# Nanobody mutations against a Salinarchaeum CheW domain protein

The target is a CheW domain protein from Salinarchaeum, and the sequence used here may be only one domain of it. The binding site consists mostly of strands, with a few helix and loop residues, and mixes nonpolar side chains with charged ones.

Target sequence: MELPEELIGIEEELDIDETAEPDVALGETEAEGQRQEEEEEREQFVRFSLGDQSYALHVNAVRRLVDVGERTRVPRTSEAIDGITDLRGEITAVIDPRVLFGLPESERSVDVQELIVFATGSNQGNAGIRVDVVDGVEAIPVSHVVLEPEDVSTDAEMVSQRLEEPLVAGLIREDDGEGGFEYTPVVDVDAMLDVARKVTV

The binder is a nanobody (VHH) of 116 residues, which starts from this sequence: QVQLQESGGGLVQPGGSLRLSCAASGDIDDFLFLGWYRQSPGKQRELVATITVGTGRAHVYSVKGRFTISRENAKNAWYLQMNSLKPEDTGVYYCHAYSPEDGESWGQGTQVTVSS

The predicted pose of the binder on its target:
């Protein structure tokens, strides 16, 4: 009876099994942290790219993944709103996250771009972001998700700066294979939607 | 709740091939991801391959080049084609699907044994 965490659906990705098993005699007394011996808690993330920059979203924030289709420009020319599209009869706002992140325009043709449609839970209609590539889904140990600079013992200044970037809810920390770490921002979807609604020209 | 049922496992010699099938009781177009996991003896369950339903794009993990995932909407099913099998591919294979409404769905698992 295991434990997909809540709705996050923890997958047993083996990449991250930090098994430095430190058999210090004292360690495992508390008998059973409930499930015991088996599995570290994990959360699933969808990874995506904007140019050569990598980002992540909690999987529970994603409702649909589709190819970018035709968009109709909204008359009130918000730069963050690329337009609207019809997804099976549901009007969906297409957000260009590059505007919100201050990134250059994509060099990839829209024909090969993908749309991540959010699971907003709001009655305000559907929205999604246009991305260059959805790289896949991955289960990440919760201990590898950095929410505050104090969560790391190295790189704290850089982590603090990255966590202060707009619309970042956290960082996924991964071993870069050279003795250091690579950090992937987790996007704060609610904050992104709030900012996109306010970007009006 | 959608029910998932695997089939196609069995015993095979190294270098051989198997095709696993997963049949779903519900419409597979309602999922976000369709996939396959495996659990080798003494190891944790690991992701093998996924299809992103809305785009049809496939991702294959850790067995690059030997396994292929595909789906067949007419049969409401998806498949794992496993070629060039090796003894380390031995394990229990589970089909898996994720939807925002229901979360994860898992099959009961099918045994694949590659005898050396």
């Amino acid at each position: 009876m295991e434990l997909p965490e809540e709705l996050i659906g923890i997958e047993e990705e083996l990449d991250i099994d930090e098994t430095a098993e430190p058999d210090v005699a004292l360690g495992e007394t508390e008998a059973e942290g409930q499930r015991q011996e088996e599995e570290e808690e994990r959360e699933q993330f969808v990874r995506f790219s904007l140019g050569d920059q990598s980002y992540a979203l909690h999987v529970n924030a994603v409702r649909r993944l589709v190819d970018v289709g035709e968009r109709t420009r909204v008359p009130r020319t918000s730069e963050a709103i690329d337009g609207i599209t019809d997804l099976r009869g549901e009007i969906t706002a297409v957000i260009d996250p590059r505007v919100l992140f201050g990134l250059p325009e994509s060099e990839r043709s829209v024909d090969v771009q993908e749309l991540i449609v959010f699971a907003t839970g709001s009655n305000q209609g559907n929205a999604g972001i246009r991305v260059d590539v959805v790289d896949g889904v991955e289960a990440i140990p919760v201990s590898h998700v950095v929410l505050e600079p104090e969560d790391v013992s190295t790189d704290a200044e850089m982590v603090s700066q990255r966590l202060e970037e707009p619309l970042v809810a956290g960082l996924i920390r991964e071993d870069d294979g050279e003795g250091g770490f690579e950090y992937t921002p987790v996007v704060d979807v609610d904050a992104m939607l709030d900012v996109a609604r306010k970007v009006t020209v | 709740q959608v029910q998932l049922q695997e089939s196609g496992g069995g015993l095979v010699q190294p270098g051989g091939s198997l095709r696993l099938s997963c049949a779903a009781s519900g419409d597979i177009d309602d999922f976000l991801f369709l996939g396959w996991y495996r659990q080798s003896p003494g190891k944790q369950r690991e992701l093998v391959a996924t299809i992103t339903v809305g785009t049809g794009r496939a991702h294959v993990y850790s067995v690059k080049g030997r396994f292929t995932i595909s789906r067949e909407n007419a049969k409401n099913a998806w498949y794992l084609q496993m070629n060039s099998l090796k003894p380390e591919d031995t394990g229990v294979y589970y089909c898996h699907a994720y939807s925002p409404e229901d979360g994860e769905s898992w099959g009961q698992g099918t045994q694949v044994t590659v005898s050396s």

All structures here are computer models, and every outcome is a prediction drawn from them rather than a measurement. Numbering runs sequentially along each chain and follows no antibody scheme.

In the starting model, the binder's CDR1 meets a nonpolar patch made of target Val46, Leu65 and Val137. CDR2 lies along target Leu65, Val66, Asp67, Glu114 and Asp135, while CDR3 reaches target Val59. Each variant carries one binder mutation and is compared with the reference, meaning the best design up to that point.

## F33V

Binder Phe33, in CDR1, rests against target Val46, Leu65 and Val137. Replacing it with valine is predicted to diminish binding, and the starting design remains the reference.

The model cannot place this variant on the target with confidence, so its contacts are unknown. Valine is nonpolar but much shorter than phenylalanine, and probably cannot span the same patch.

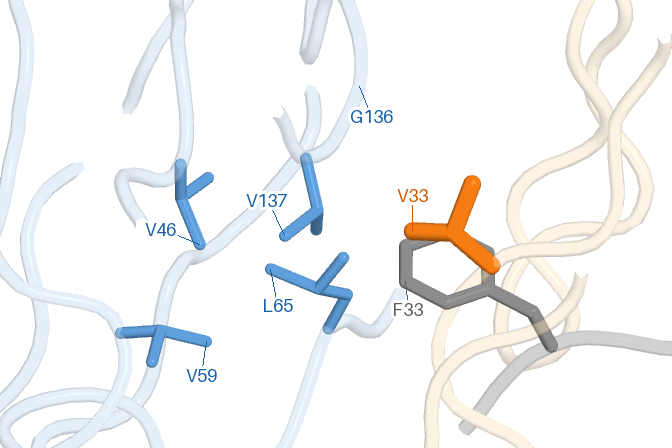
F33V beside target Val46, Val59, Leu65, Gly136 and Val137, with the old side chain in gray, the new one in orange and target residues in blue. Here and below, any dashes link polar atoms that lie close in one sampled model; the text counts only contacts that most of the models share.

## D29S

Binder Asp29, also in CDR1, has no consistent contact with the target. With serine here, predicted affinity rises, and D29S becomes the reference.

Ser29 only grazes target Arg88, but the binder settles into a different position. Binder Asp30 gains a salt bridge to Arg88, and the binder's framework Gln44 gains a hydrogen bond to target Arg42. The benefit is probably indirect: removing one of several neighboring negative charges may let the loop present Asp30 better.

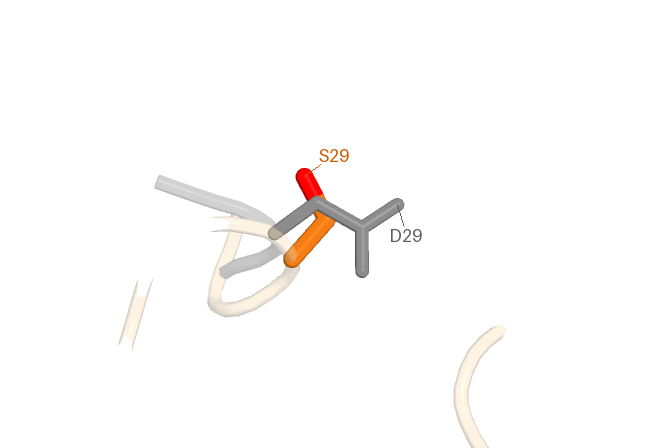
D29S, with no target residue near enough to be drawn.

## E104L

Binder Glu104, in CDR3, forms a hydrogen bond with the target's Gln44. When leucine takes its place, predicted binding is much weaker, so the mutation is dropped.

Leu104 still lies against target Gln44, but its side chain cannot form hydrogen bonds. Nonpolar contact seems a poor substitute for a polar bond to this amide.

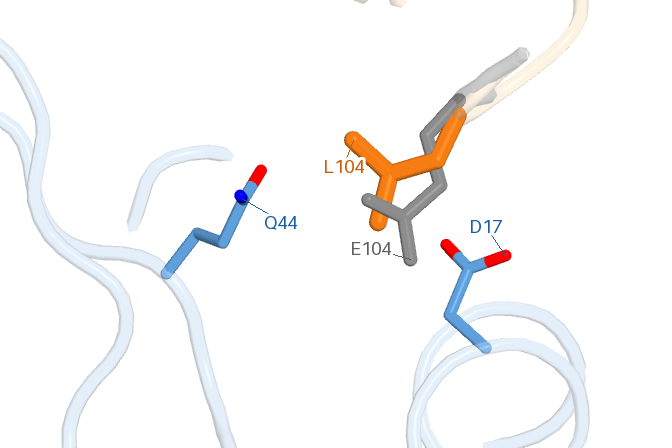
E104L near target Asp17 and Gln44, with the old binder overlaid on the new pose.

## E104W

This variant puts tryptophan in place of binder Glu104, the hydrogen-bond partner of target Gln44. It is less likely to bind, by the model, and D29S stays the reference.

The binder moves, and Trp104 leans on target Gln44 without a hydrogen bond. The broad ring apparently does not make up for the missing carboxylate.

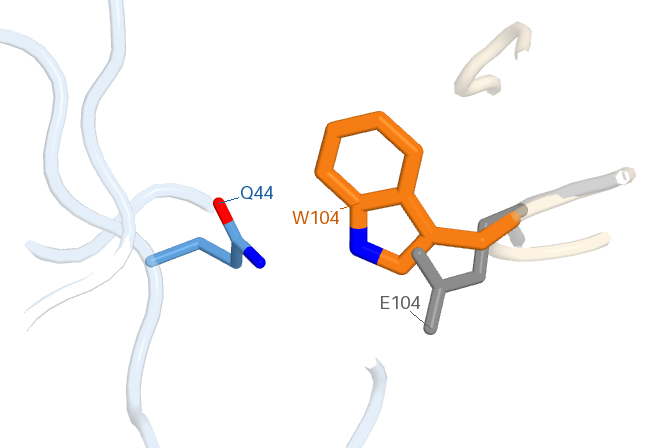
E104W near target Gln44, with the old binder overlaid on the new pose.

## E104Q

Glutamine keeps the size and polarity of binder Glu104, which bonds to target Gln44, but removes its charge. Predicted affinity falls, and the glutamate stays.

The binder again repositions, and Gln104 touches target Gln44 without forming the hydrogen bond, although an amide could in principle make one. This suggests that the charged carboxylate, a stronger acceptor, matters more than polarity alone.

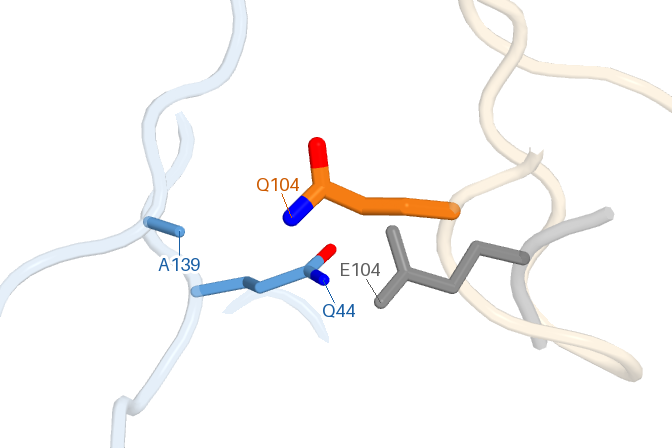
E104Q with target Gln44 and Ala139.

## Y98S

Binder Tyr98, in CDR3, contacts target Val59 and forms a hydrogen bond with target Asn60. Shrinking it to serine leaves predicted binding about the same, and the reference is unchanged.

Ser98 only brushes target Gln44 and Val59, and the bond to Asn60 is gone. Since so much side chain can go at no clear cost, the tyrosine probably contributes little overall.

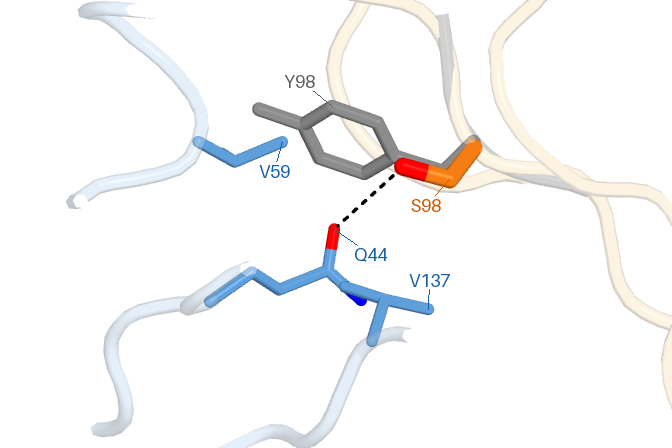
Y98S with target Gln44, Val59 and Val137, the old binder overlaid on the new pose.

## F33V revisited

Valine now replaces binder Phe33 in the D29S reference, where the ring covers target Val46, Leu65, Gly136 and Val137. The variant is predicted to bind more weakly and is set aside.

Of those partners, Val33 keeps only Val137. The binder is displaced, and its Gln44 loses the hydrogen bond to target Arg42. The ring's reach appears to help hold the whole binder in place.

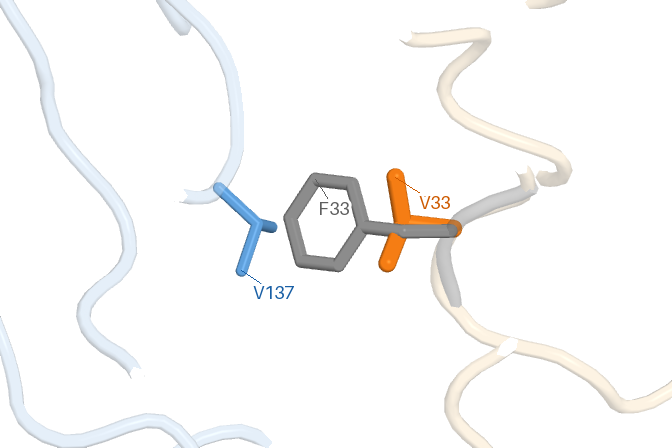
F33V beside target Val137, with the old binder overlaid on the new pose.

## R57I

Binder Arg57, in CDR2, forms a salt bridge with target Asp67, donates a hydrogen bond to the backbone of target Val112 and lies against target Glu114. Isoleucine here is predicted to diminish binding sharply, so arginine is retained.

No reliable bound arrangement emerges for the variant. A short, uncharged side chain can make neither polar interaction, and this acidic part of the target likely needs a long, positive partner.

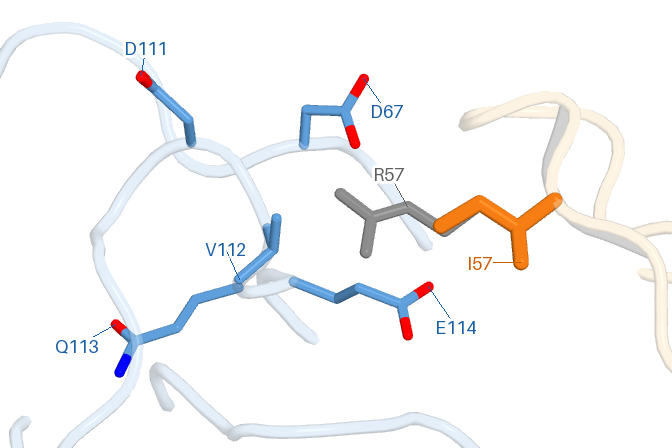
R57I laid onto the earlier design's pose, near target Asp67, Asp111, Val112, Gln113 and Glu114.

## T52D

Binder Thr52, in CDR2, touches target Leu65. With aspartate at this position, the variant is predicted to bind far more tightly. It becomes the reference, carrying D29S and T52D.

Asp52 keeps the Leu65 contact, and binder Tyr61 gains one with target Val137. However, the new carboxylate sits close to target Glu114, a like-charge pairing that is normally unfavorable. The contacts do not explain so large a gain. Aspartate might help organize CDR2 or the nearby binder Arg57, but that is conjecture.

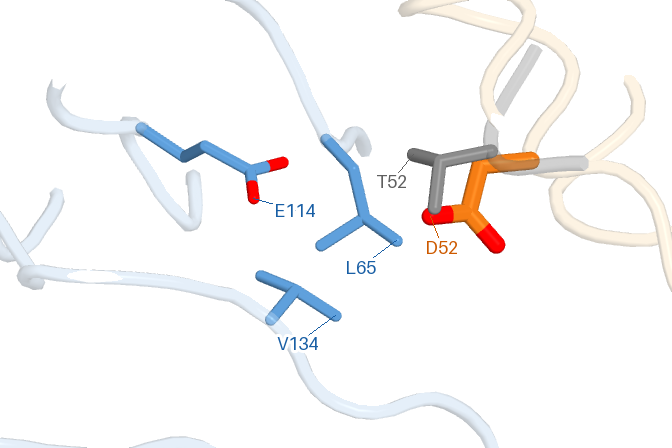
T52D with target Leu65, Glu114 and Val134.

## F33I

In the current reference, binder Phe33 contacts target Val46, Val59, Leu65 and Val137. This variant substitutes isoleucine, which is a little larger than valine. Predicted affinity falls steeply, and Phe33 stays.

Ile33 reaches only Val137. Binder Leu47 and Thr50 lose their own contacts with that valine, and the hydrogen bond from binder Gln44 to target Arg42 disappears. Together with F33V, this suggests that the patch needs the breadth of the ring as well as its nonpolar character.

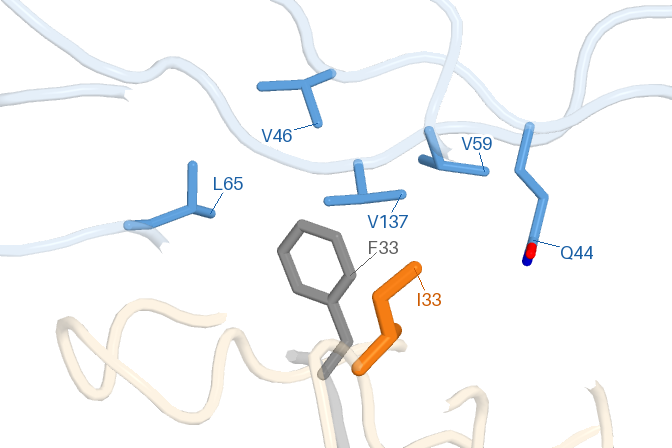
F33I with target Gln44, Val46, Val59, Leu65 and Val137.

## Y98I

Isoleucine replaces binder Tyr98, which touches target Val59 and bonds to target Asn60. The mutation is predicted to boost binding, and it joins D29S and T52D in the reference.

Ile98 gives up the Asn60 bond but nestles against target Gln44, Val59 and Val137. Binder Glu104 gains contact and a hydrogen bond with target Gln44, neither of which the preceding reference shows. Binder Leu32 trades target Leu65 for Arg63. At target Val137, binder Leu47 loses its contact and binder Tyr61 loses a hydrogen bond to the backbone. A medium-sized, branched side chain plausibly fits by the two valines better than tyrosine does, while filling space that serine leaves empty.

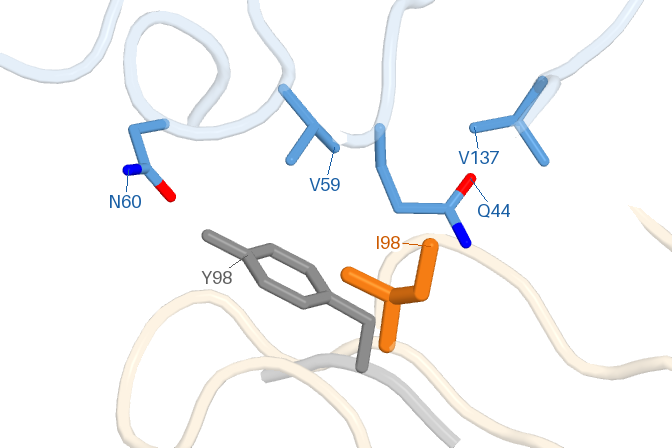
Y98I with target Gln44, Val59, Asn60 and Val137.

## E104V

Binder Glu104 now both rests against target Gln44 and bonds to it. With valine in its place, the variant is far less likely to bind, by the model, and is not carried forward.

Val104 keeps the contact but loses the hydrogen bond. All four replacements at this position touch target Gln44 without bonding to it, which points to that bond as the likely source of glutamate's advantage.

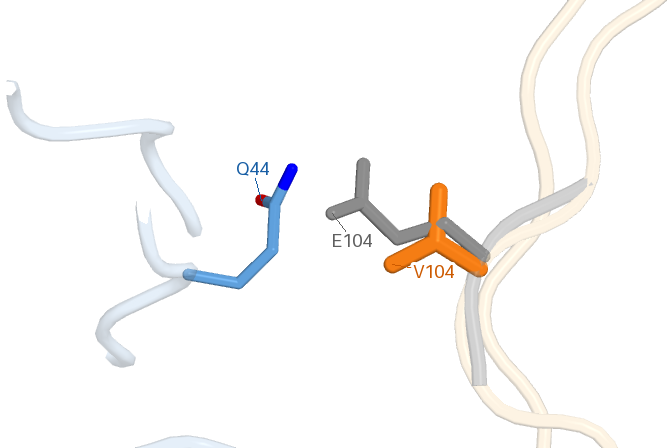
E104V beside target Gln44.

## I98W

Binder Ile98, which contacts target Gln44, Val59 and Val137, is enlarged to tryptophan. Predicted binding is weaker, so the reference keeps isoleucine.

Trp98 touches target Gln44 and Val59 but misses Val137, and binder Glu104 no longer sits snugly against target Gln44. Binder Leu47 regains its contact with Val137, while binder Tyr61 touches target Gly136 and bonds to the Val137 backbone again. These gains partly restore the arrangement seen with Tyr98, suggesting that large rings here favor a less suitable fit for CDR3.

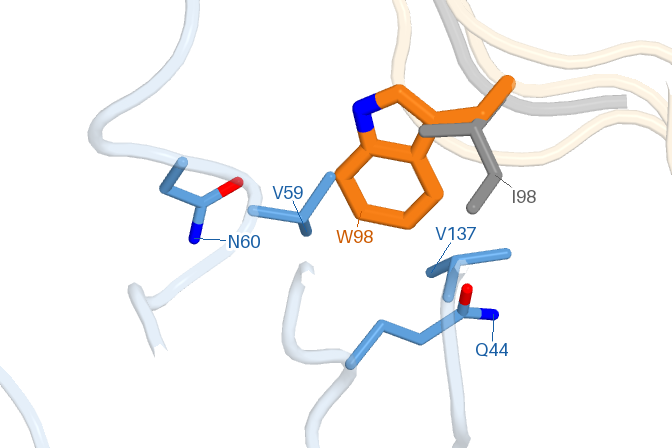
I98W with target Gln44, Val59, Asn60 and Val137.

## H59T

Binder His59, in CDR2, lies against target Asp135 and Gly136. Changing it to threonine makes predicted affinity drop substantially, and histidine is kept.

The model finds no dependable placement for this variant, so the reason is uncertain. Glycine leaves the target's backbone exposed, and a flat ring may lie along it in a way that a short, branched side chain cannot.

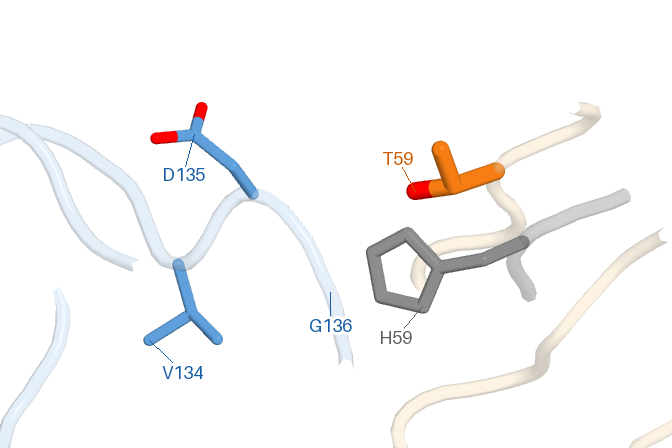
H59T near target Val134, Asp135 and Gly136.

## L32I

Binder Leu32, in CDR1, contacts target Val62, Arg63 and Arg64. Its isomer isoleucine has the same size but branches nearer the backbone. This variant is predicted to bind more weakly, and the reference holds.

Ile32 keeps Val62 and Arg63 but exchanges Arg64 for target Leu65. The binder shifts, and its Gln44 loses the hydrogen bond to target Arg42. Side-chain shape here seems to influence how distant parts of the interface line up.

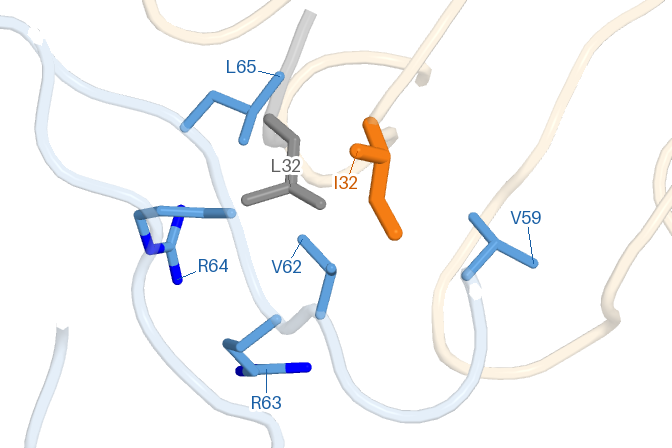
L32I with target Val59, Val62, Arg63, Arg64 and Leu65.

## T55F

Binder Thr55, in CDR2, touches target Val66. When it becomes phenylalanine, predicted binding is far weaker, and the mutation is discarded.

Phe55 spreads over target Leu65, Val66, Glu114 and Val134, and binder Arg57 gains a hydrogen bond to the Val134 backbone. Meanwhile, binder Asp52 leaves both Leu65 and Glu114, and binder Leu32 loses target Arg63. The ring probably wins its extra contacts by pushing better-fitting neighbors out of place.

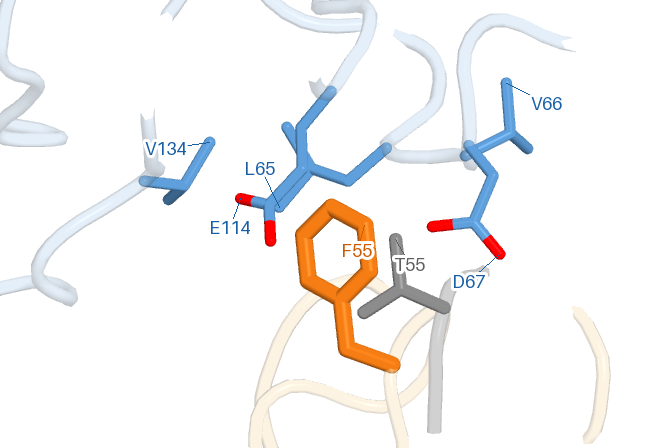
T55F with target Leu65, Val66, Asp67, Glu114 and Val134.

## The resulting design

The best design overall combines D29S, T52D and Y98I. It is predicted to bind far more tightly than the starting nanobody, and its interface is modeled with confidence.

Final sequence: QVQLQESGGGLVQPGGSLRLSCAASGDISDFLFLGWYRQSPGKQRELVATIDVGTGRAHVYSVKGRFTISRENAKNAWYLQMNSLKPEDTGVYYCHAISPEDGESWGQGTQVTVSS

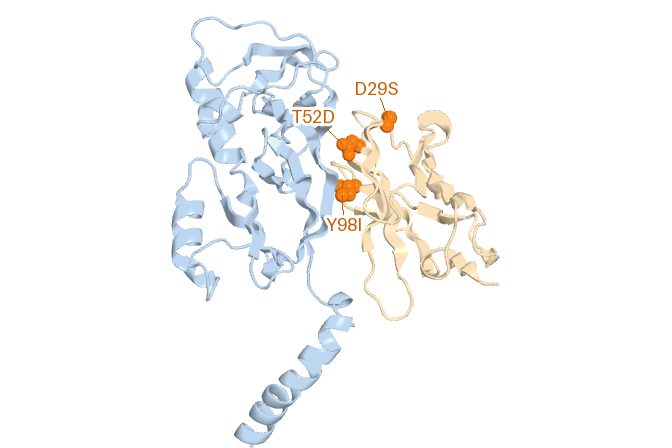
The whole final complex, with the target in pale blue, the binder in pale orange and the side chains that differ from the start as orange spheres.

## What this target wants from a binder

The predictions favor a closely fitted nonpolar center. Binder position 33 does best with a broad phenylalanine ring over target Val46, Leu65, Gly136 and Val137. Position 98 suits a medium-sized isoleucine against target Gln44, Val59 and Val137, and position 32 prefers leucine to isoleucine along target Val62, Arg63 and Arg64.

Around that center, the models favor specific polar partners. Binder Arg57 supplies a positive charge for target Asp67 and Glu114, binder Glu104 offers a carboxylate to target Gln44, and binder His59 lays its ring along target Asp135 and Gly136. Serine is preferred to aspartate at position 29, and comes with links from binder Asp30 to target Arg88 and from binder Gln44 to target Arg42, though neither binder residue is itself mutated. Aspartate is strongly favored over threonine at position 52, for reasons the contacts leave open.

The predictions argue against shrinking binder Phe33 or His59, removing the charge from Arg57 or Glu104, and introducing phenylalanine at position 55 or tryptophan at position 98. Added bulk and extra contacts do not by themselves raise predicted affinity, so each mutation is best judged by what it does to the whole interface.